The target is a methyltransferase type 11 domain-containing protein, or possibly a single domain of it.

Target sequence: MGRSTRNPTRLLMKRDVWALGPSSNGYPGAFPAGLIKRIKKEGWWGNKRLWMFSGSFKDRGGTTVDINAEVHPDHVADCEQLPFDDESFDFVVLDPPYSALEAQELYGLPYCNIPKVVNEAARVCAPGGRVIMLHRLIPWAGPWENSHKKRLVPEAVIGVYTIAGYTNMRALTVWRKNETLTQWGVE

Starting minibinder: ESKEEELEKIKLIMAFIQENISNLQKQAQQTKDEEQRAYLIKQRGDQIKFLLEFSEDYQELAQQ

Predicted starting complex, target first:
């Protein structure tokens, strides 16, 4: 069988654009209206859910984390060092600030290091689970370059924008965490 | 969905990545902290890698 010259995971990655409603309640980090419904429609929903950089978002069946106690998350913590054991969740969503300026102005926080928070998301995500990031950047440097992050396999990149603000596109990047390194590749 | 719809979606994502590349360059030029600047340059490089991959996807699909 002939070998493809392209990265196979890139060939399998879903690419789409979703026009969604504006974020409810206007809080920083709030999700566009309809985002969760679309995630469920894609079959990406999980049973043990974690929401990093949650803001005021609530999920009765899940766990929220934000460093700002004023938004009343389930856990007040820095997402670069999560207070959870390895592989505790099967669904991890993060919506980190875009830049150091955004982190300071919107969240009152020092600069957010995206590789570090994605690595923490990967650490707490169970094998076969999903890590989903909503952010201006599409993180490259794949799961194979950092500790836990090297186990994340890209499944989708979705351009998300709101109908009210066509100029505010963000990327929804979806990864699945591999069962183990020995389960990569051909059977 | 049609091939034309899929191509348009890839083009929209590529335009978005190109905007990220430009913005990261501006931020890196304005950042005083050397460690933070190096981080921004690295992130810009990663966006360029994604742009190249999406460009290859576009070309392959357009030729089908």
């Amino acid at each position: 069988m002939g070998r493809s010259t392209r990265n196979p995971t890139r060939l399998l990655m879903k690419r789409d654009v979703w026009a969604l409603g504006p974020s409810s309640n206007g809080y920083p980090g709030a999700f566009p209206a309809g985002l969760i419904k679309r995630i469920k429609k894609e079959g990406w929903w999980g049973n043990k859910r974690l929401w990093m950089f949650s803001g005021s978002f609530k999920d009765r069946g899940g766990t929220t984390v934000d460093i700002n106690a004023e938004v009343h998350p389930d856990h007040v913590a820095d997402c670069e060092q999560l207070p959870f054991d390895d592989e505790s969740f099967d669904f991890v969503v993060l919506d980190p600030p875009y830049s150091a300026l955004e982190a300071q102005e919107l969240y009152g926080l020092p600069y957010c290091n995206i590789p570090k928070v994605v690595n923490e998301a990967a650490r707490v995500c169970a094998p076969g689970g999903r890590v989903i990031m909503l952010h201006r950047l599409i993180p490259w440097a794949g799961p194979w370059e950092n500790s836990h992050k090297k186990r994340l396999v890209p499944e989708a990149v979705i351009g998300v924008y709101t109908i009210a603000g066509y100029t505010n596109m963000r990327a929804l990047t979806v990864w699945r965490k591999n069962e183990t390194l020995t389960q990569w590749g051909v059977e | 969905e049609s091939k034309e719809e899929e191509l348009e979606k890839i083009k929209l994502i590529m335009a978005f990545i190109q905007e990220n590349i430009s913005n990261l360059q501006k931020q890196a030029q304005q950042t005083k902290d050397e460690e933070q600047r190096a981080y921004l340059i690295k992130q810009r490089g990663d966006q360029i890698k994604f742009l190249l991959e999406f460009s290859e996807d576009y070309q392959e699909l357009a030729q089908q």

Every structure here, and every rise, fall or tie in affinity, is computed rather than measured.

## Round 1: Two amides and a glutamate

What does N20V/Q47V/E56W do to the starting binder? Predicted affinity falls sharply, and no reliable binding pose emerges. In the parent sequence, Asn20 and Gln47 hydrogen-bond to the target's backbone at Arg136 and Ile138, respectively, while Glu56 forms a salt bridge with its Arg10. Valine side chains cannot hydrogen-bond and tryptophan has no charge, so any of these losses could matter.

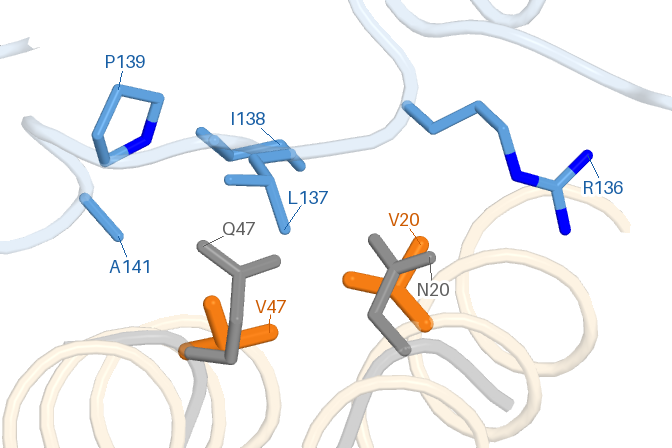
N20V and Q47V beside target residues Arg136 to Pro139, with old side chains gray, new ones orange and the target's residues blue. These views use one predicted model apiece and draw its polar contacts as dashes; some don't hold up in repeat predictions, and the text doesn't count them.

## Round 2: An aspartate at position 50

How does L24V/Q36F/F50D fare? It is a much poorer predicted binder. Phe36 adds contact with the target's Ala100, but Val24 loses hold of its Leu137. Asp50 hydrogen-bonds to the target's Ala141 backbone while giving up the phenylalanine's contact with Ile138. Putting a charge in these greasy surroundings is plausibly costly.

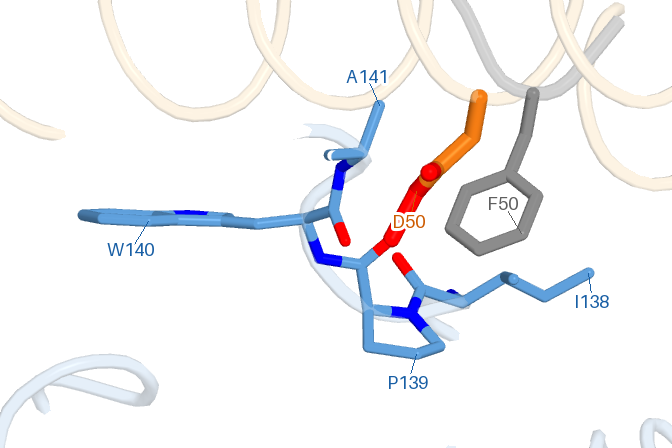
F50D with the target's Ile138, Pro139, Trp140 and Ala141.

## Round 3: Replacements on both helices

What about K9R/Q43L/F54Y? Predicted affinity decreases steeply. Arg9 preserves the salt bridge to the target's Asp16, and Leu43 settles against its Leu137. Tyr54, however, retains only the target's Arg15, leaving the Met13 and Val157 that phenylalanine covered. The added hydroxyl may suit that nonpolar patch badly, though it is not tested alone.

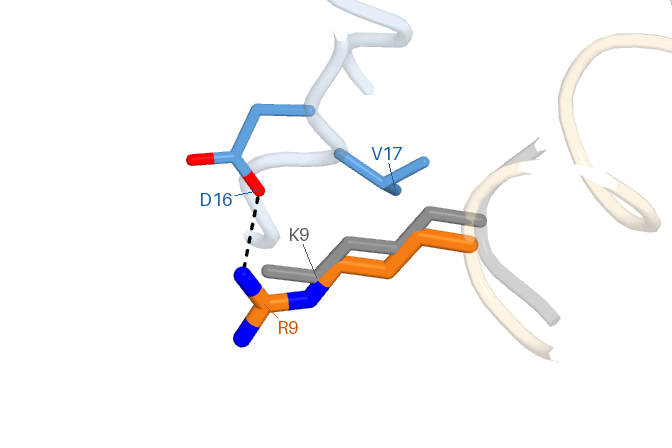
K9R next to the target's Asp16 and Val17.

## Round 4: Isoleucine at position 60

Does E60I make a difference? Predicted affinity holds about level, and the parent sequence stays. The binder loses a salt bridge to the target's Arg6, and isoleucine finds no lasting partner. Exposed ion pairs often contribute little, which may be the case here.

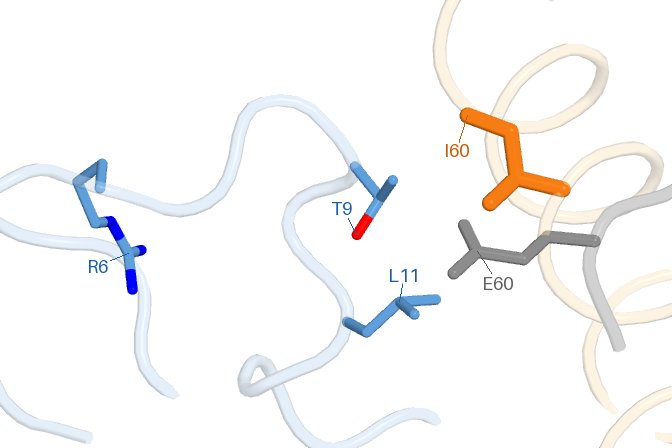
E60I near the target's Arg6, Thr9 and Leu11.

## Round 5: Alanine and two acids

Where does K49E/F54A/E60D lead? To a poorer predicted binder. Glu49 abandons the target's Trp140, and Asp60 pairs with its Arg10 instead of Arg6. Ala54 only grazes the target's Arg15 and is too short to cover Met13 and Val157. As in round 3, a decline accompanies the loss of Phe54's hydrophobic contacts.

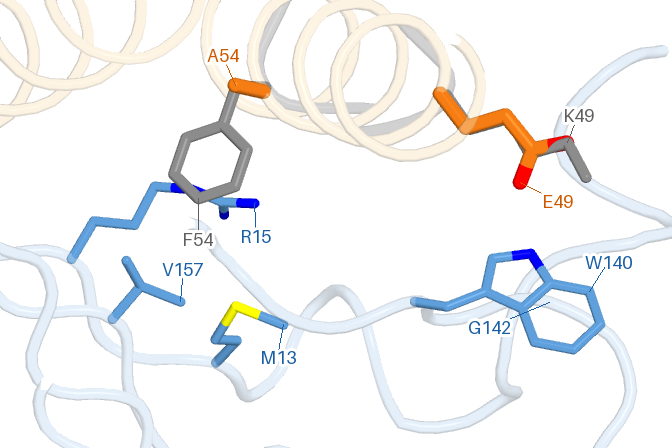
F54A and K49E with the target's Met13, Arg15, Trp140 and Val157.

## Round 6: Tyrosine at position 47

What comes of N23E/Q47Y/E53H? Predicted affinity falls a long way, with no dependable pose to inspect. The binder's Asn23 had hardly engaged the target, but Glu53 had paired with the target's Arg10, and Gln47 had bonded to its backbone. A rigid tyrosine probably cannot reproduce the glutamine's geometry.

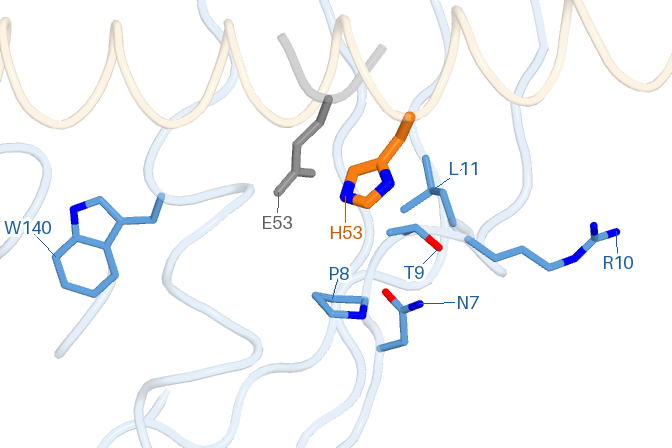
E53H among the target's Asn7, Thr9, Arg10 and Trp140.

## Round 7: A pair of aromatics

How does the target take to N23Y/Q36W? Predicted affinity decreases. Tyr23 leans on the target's Arg136, and Trp36 spans its Ala100 and Tyr111. Meanwhile, the binder's Glu19 loses its salt bridge to that arginine, and Phe16 parts from the target's Ile138. The new rings may disturb more than they add.

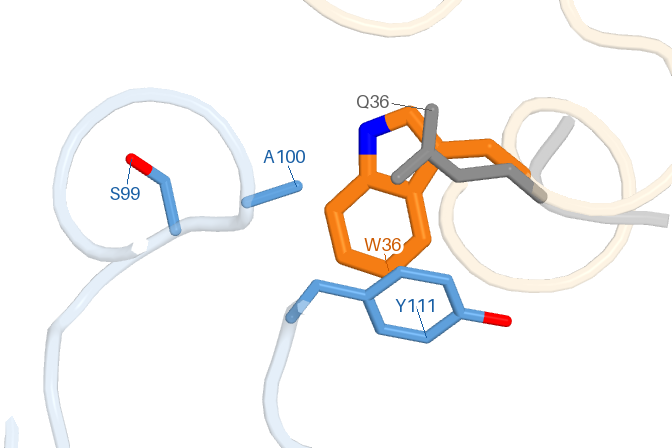
Q36W beside the target's Ser99, Ala100 and Tyr111.

## Round 8: Leucine and histidine on the first helix

What is the effect of F16L/N23H? Predicted affinity is essentially unchanged, so neither replacement is kept. Leu16 gives up the target's Arg136 and Ile138 but still rests on Met169, Arg170 and Ala171. His23 is as marginal as the asparagine was. Position 16 apparently does not need a ring.

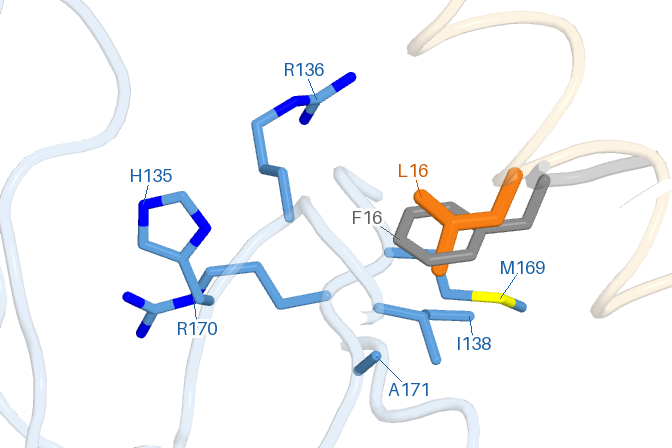
F16L with the target's Arg136, Ile138, Met169, Arg170 and Ala171.

## Round 9: Three nonpolar side chains

And L12F/E19A/Q47L? This is a far poorer predicted binder, without a trustworthy pose. Phenylalanine adds bulk where Leu12 met the target's Val17, and alanine removes the salt bridge to its Arg136. Leu47 is about the size of glutamine but cannot hydrogen-bond. Every design so far that lacks a credible pose also lacks Gln47, which is suggestive without being proof.

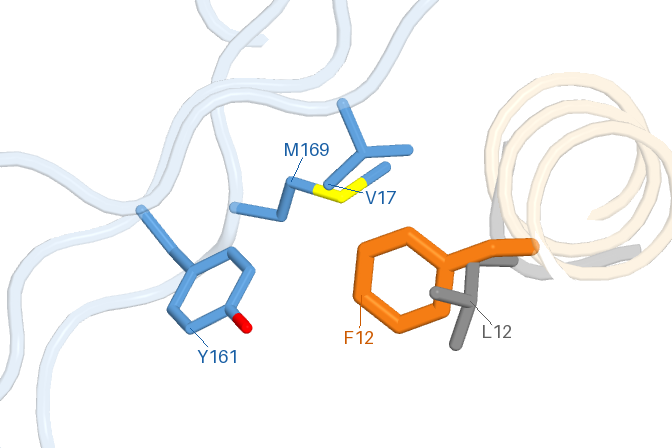
L12F near the target's Val17, Tyr161 and Met169.

## Round 10: Tyrosine and arginine on the second helix

What happens with Q36Y/K49R? Predicted affinity rises, and this becomes the parent sequence. Tyr36 touches the target's Ala100 as well as Tyr111, while Arg49 stays against its Trp140, where a guanidinium group could favor a cation–π interaction. The binder's Tyr39 also gains a hydrogen bond to the target's Cys112 backbone.

Credit cannot be divided between the replacements. Phenylalanine and tryptophan at position 36 also reach the target's Ala100 in designs that decline, so that contact alone guarantees nothing.

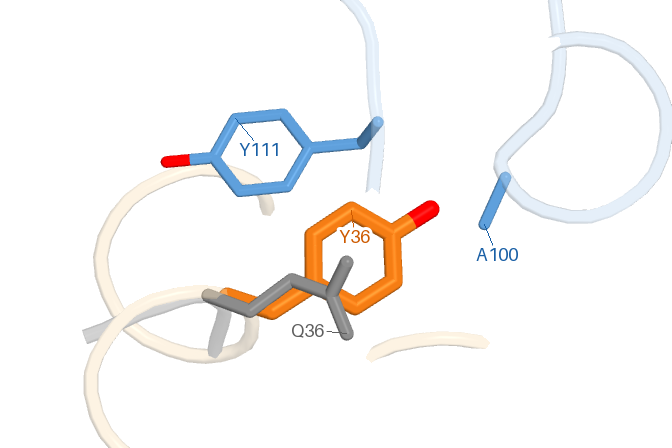
Q36Y with the target's Ala100 and Tyr111.

## Round 11: Methionine, aspartate and serine

How does the new parent sequence respond to Q47M/E53D/D57S? Predicted affinity decreases greatly, and the binder shifts. Asp53 still pairs with the target's Arg10, but Ser57 forfeits salt bridges to its Arg6, Arg10 and Arg15. Met47 lies against the target's Ile138 and Trp140 without the backbone hydrogen bond. The binder's Gln43 takes over that bond, while Tyr36 and Tyr39 leave the target's Tyr111. Losing polar anchors may be what lets the helices slip.

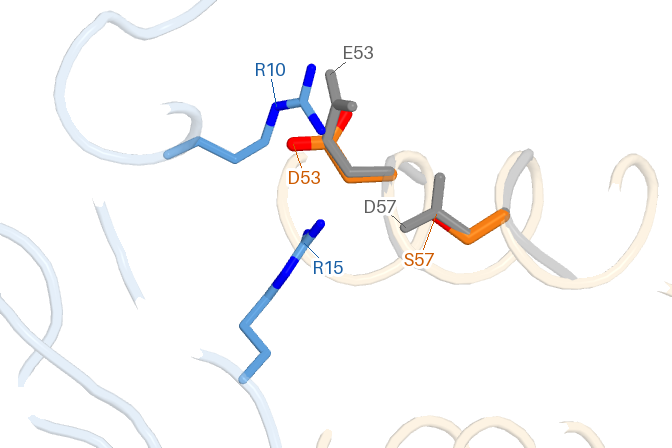
E53D and D57S near the target's Arg10 and Arg15, with the old binder laid onto the new pose.

## Round 12: A shorter acid

What does E60D do alone? Predicted affinity barely moves, and the replacement is set aside. Asp60 keeps the salt bridge to the target's Arg6 and adds one to its Arg3. Together with round 4, this suggests that charge pairing here counts for little.

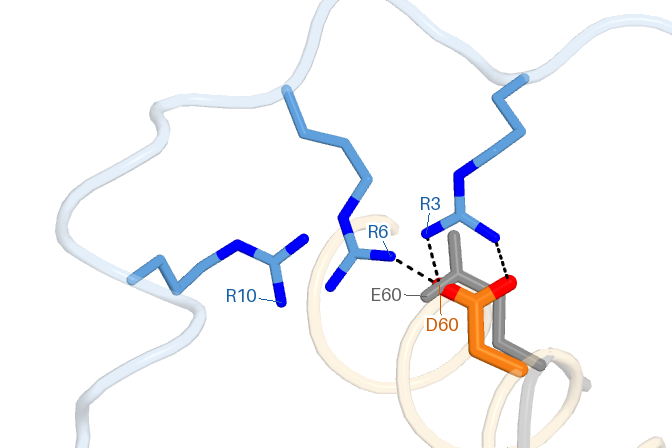
E60D with the target's Arg3, Arg6 and Arg10.

## Round 13: One ring out, another in

What follows from Y39T/D57W? Predicted affinity falls as the pose moves. Thr39 touches the target's Pro115 but loses tyrosine's hydrogen bonds to the backbone of Cys112 and Ile114. Trp57 lies along the target's Arg15, Asp16 and Val17, with none of aspartate's salt bridges, and the binder's Lys9 separates from that Asp16. The new nonpolar contacts seem not to repay the lost polar ones.

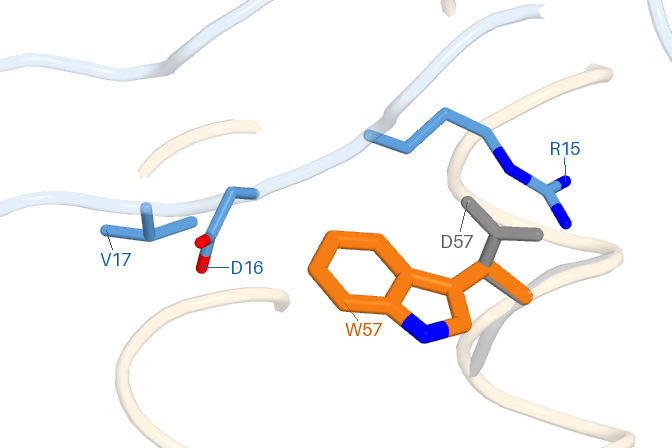
D57W beside the target's Arg15, Asp16 and Val17, with the old binder laid onto the new pose.

## Round 14: Leucine at position 50

What does F50L bring? Predicted affinity increases, and the replacement joins the parent sequence. Leucine meets the same target residues as phenylalanine, Ile138 and Trp140, so its own contacts do not explain the gain. It may let its neighbors settle differently: the binder's Ile13 now reaches the target's Val157, and Glu53 hydrogen-bonds to its Trp140.

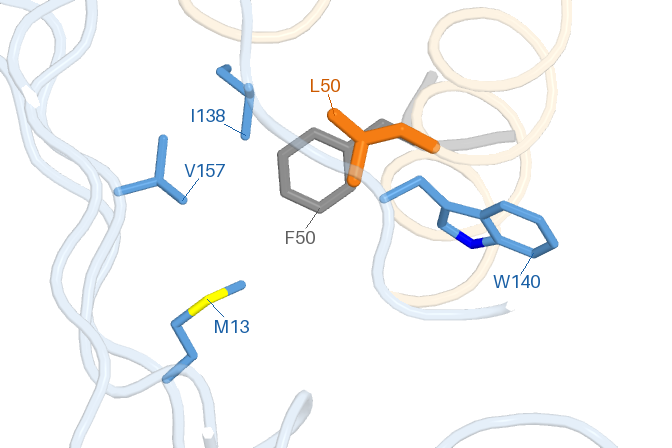
F50L with the target's Met13, Ile138, Trp140 and Val157.

## Round 15: Leucine, tryptophan and isoleucine

How does F16L/L50W/E53I compare? It is a better predicted binder, and all three replacements are kept. Trp50 retains the target's Ile138 and Trp140, extends to Thr9, Met13, Pro154 and Trp175, and hydrogen-bonds to the Pro139 backbone. Ile53 stays against the target's Trp140 but gives up the hydrogen bond to it and the contact with Arg10. Leu16 sits as it did in round 8.

The tryptophan is the likeliest contributor, although it is not isolated. Since both a smaller and a larger residue appear in improvements at position 50, fit probably matters more than size.

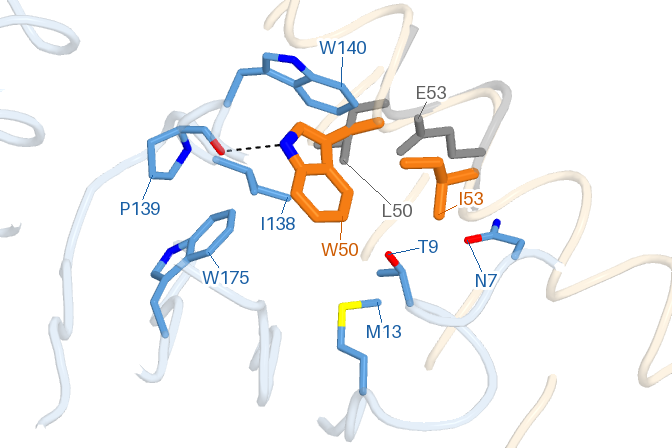
L50W and E53I among the target's Thr9, Met13, Ile138, Pro139, Trp140 and Trp175.

## What this target wants

The round 15 design is the best overall, with a confidently modelled interface and far higher predicted affinity than the start. It carries F16L/Q36Y/K49R/F50W/E53I.

Final minibinder: ESKEEELEKIKLIMALIQENISNLQKQAQQTKDEEYRAYLIKQRGDQIRWLLIFSEDYQELAQQ

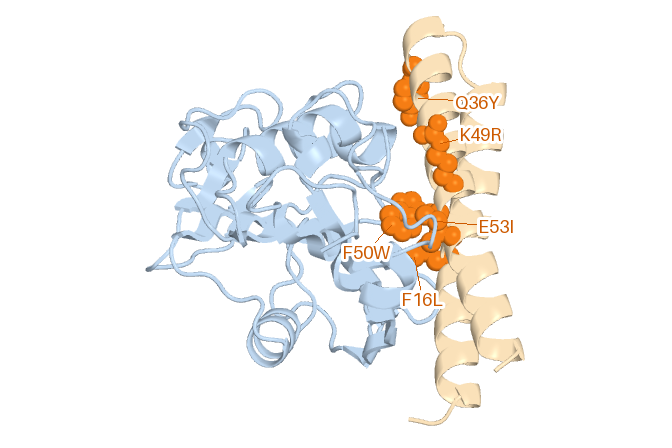
The whole final complex, with the target pale blue, the binder pale orange and side chains that differ from the start as orange spheres.

The predictions favor a hydrophobic center on the binder's second helix: tryptophan at 50 reaching between the target's Met13, Trp140 and Trp175, with Arg49 and Ile53 against that Trp140 and Phe54 covering its Met13 and Val157. Farther along, they favor tyrosines at 36 and 39 beside the target's Tyr111. On the first helix, either leucine or phenylalanine serves at 16.

They also favor keeping the binder's polar anchors. Asn20, Tyr39 and especially Gln47 hydrogen-bond to the target's backbone, while Lys9, Glu19 and Asp57 pair with its Asp16, Arg136 and Arg15, respectively. Position 60 appears tolerant.

The changes to avoid, on these predictions, are replacing Gln47, putting an acid at 50, swapping Phe54 for alanine or tyrosine, and removing the charge at 57. Each appears only alongside other replacements, so these warnings remain inferences.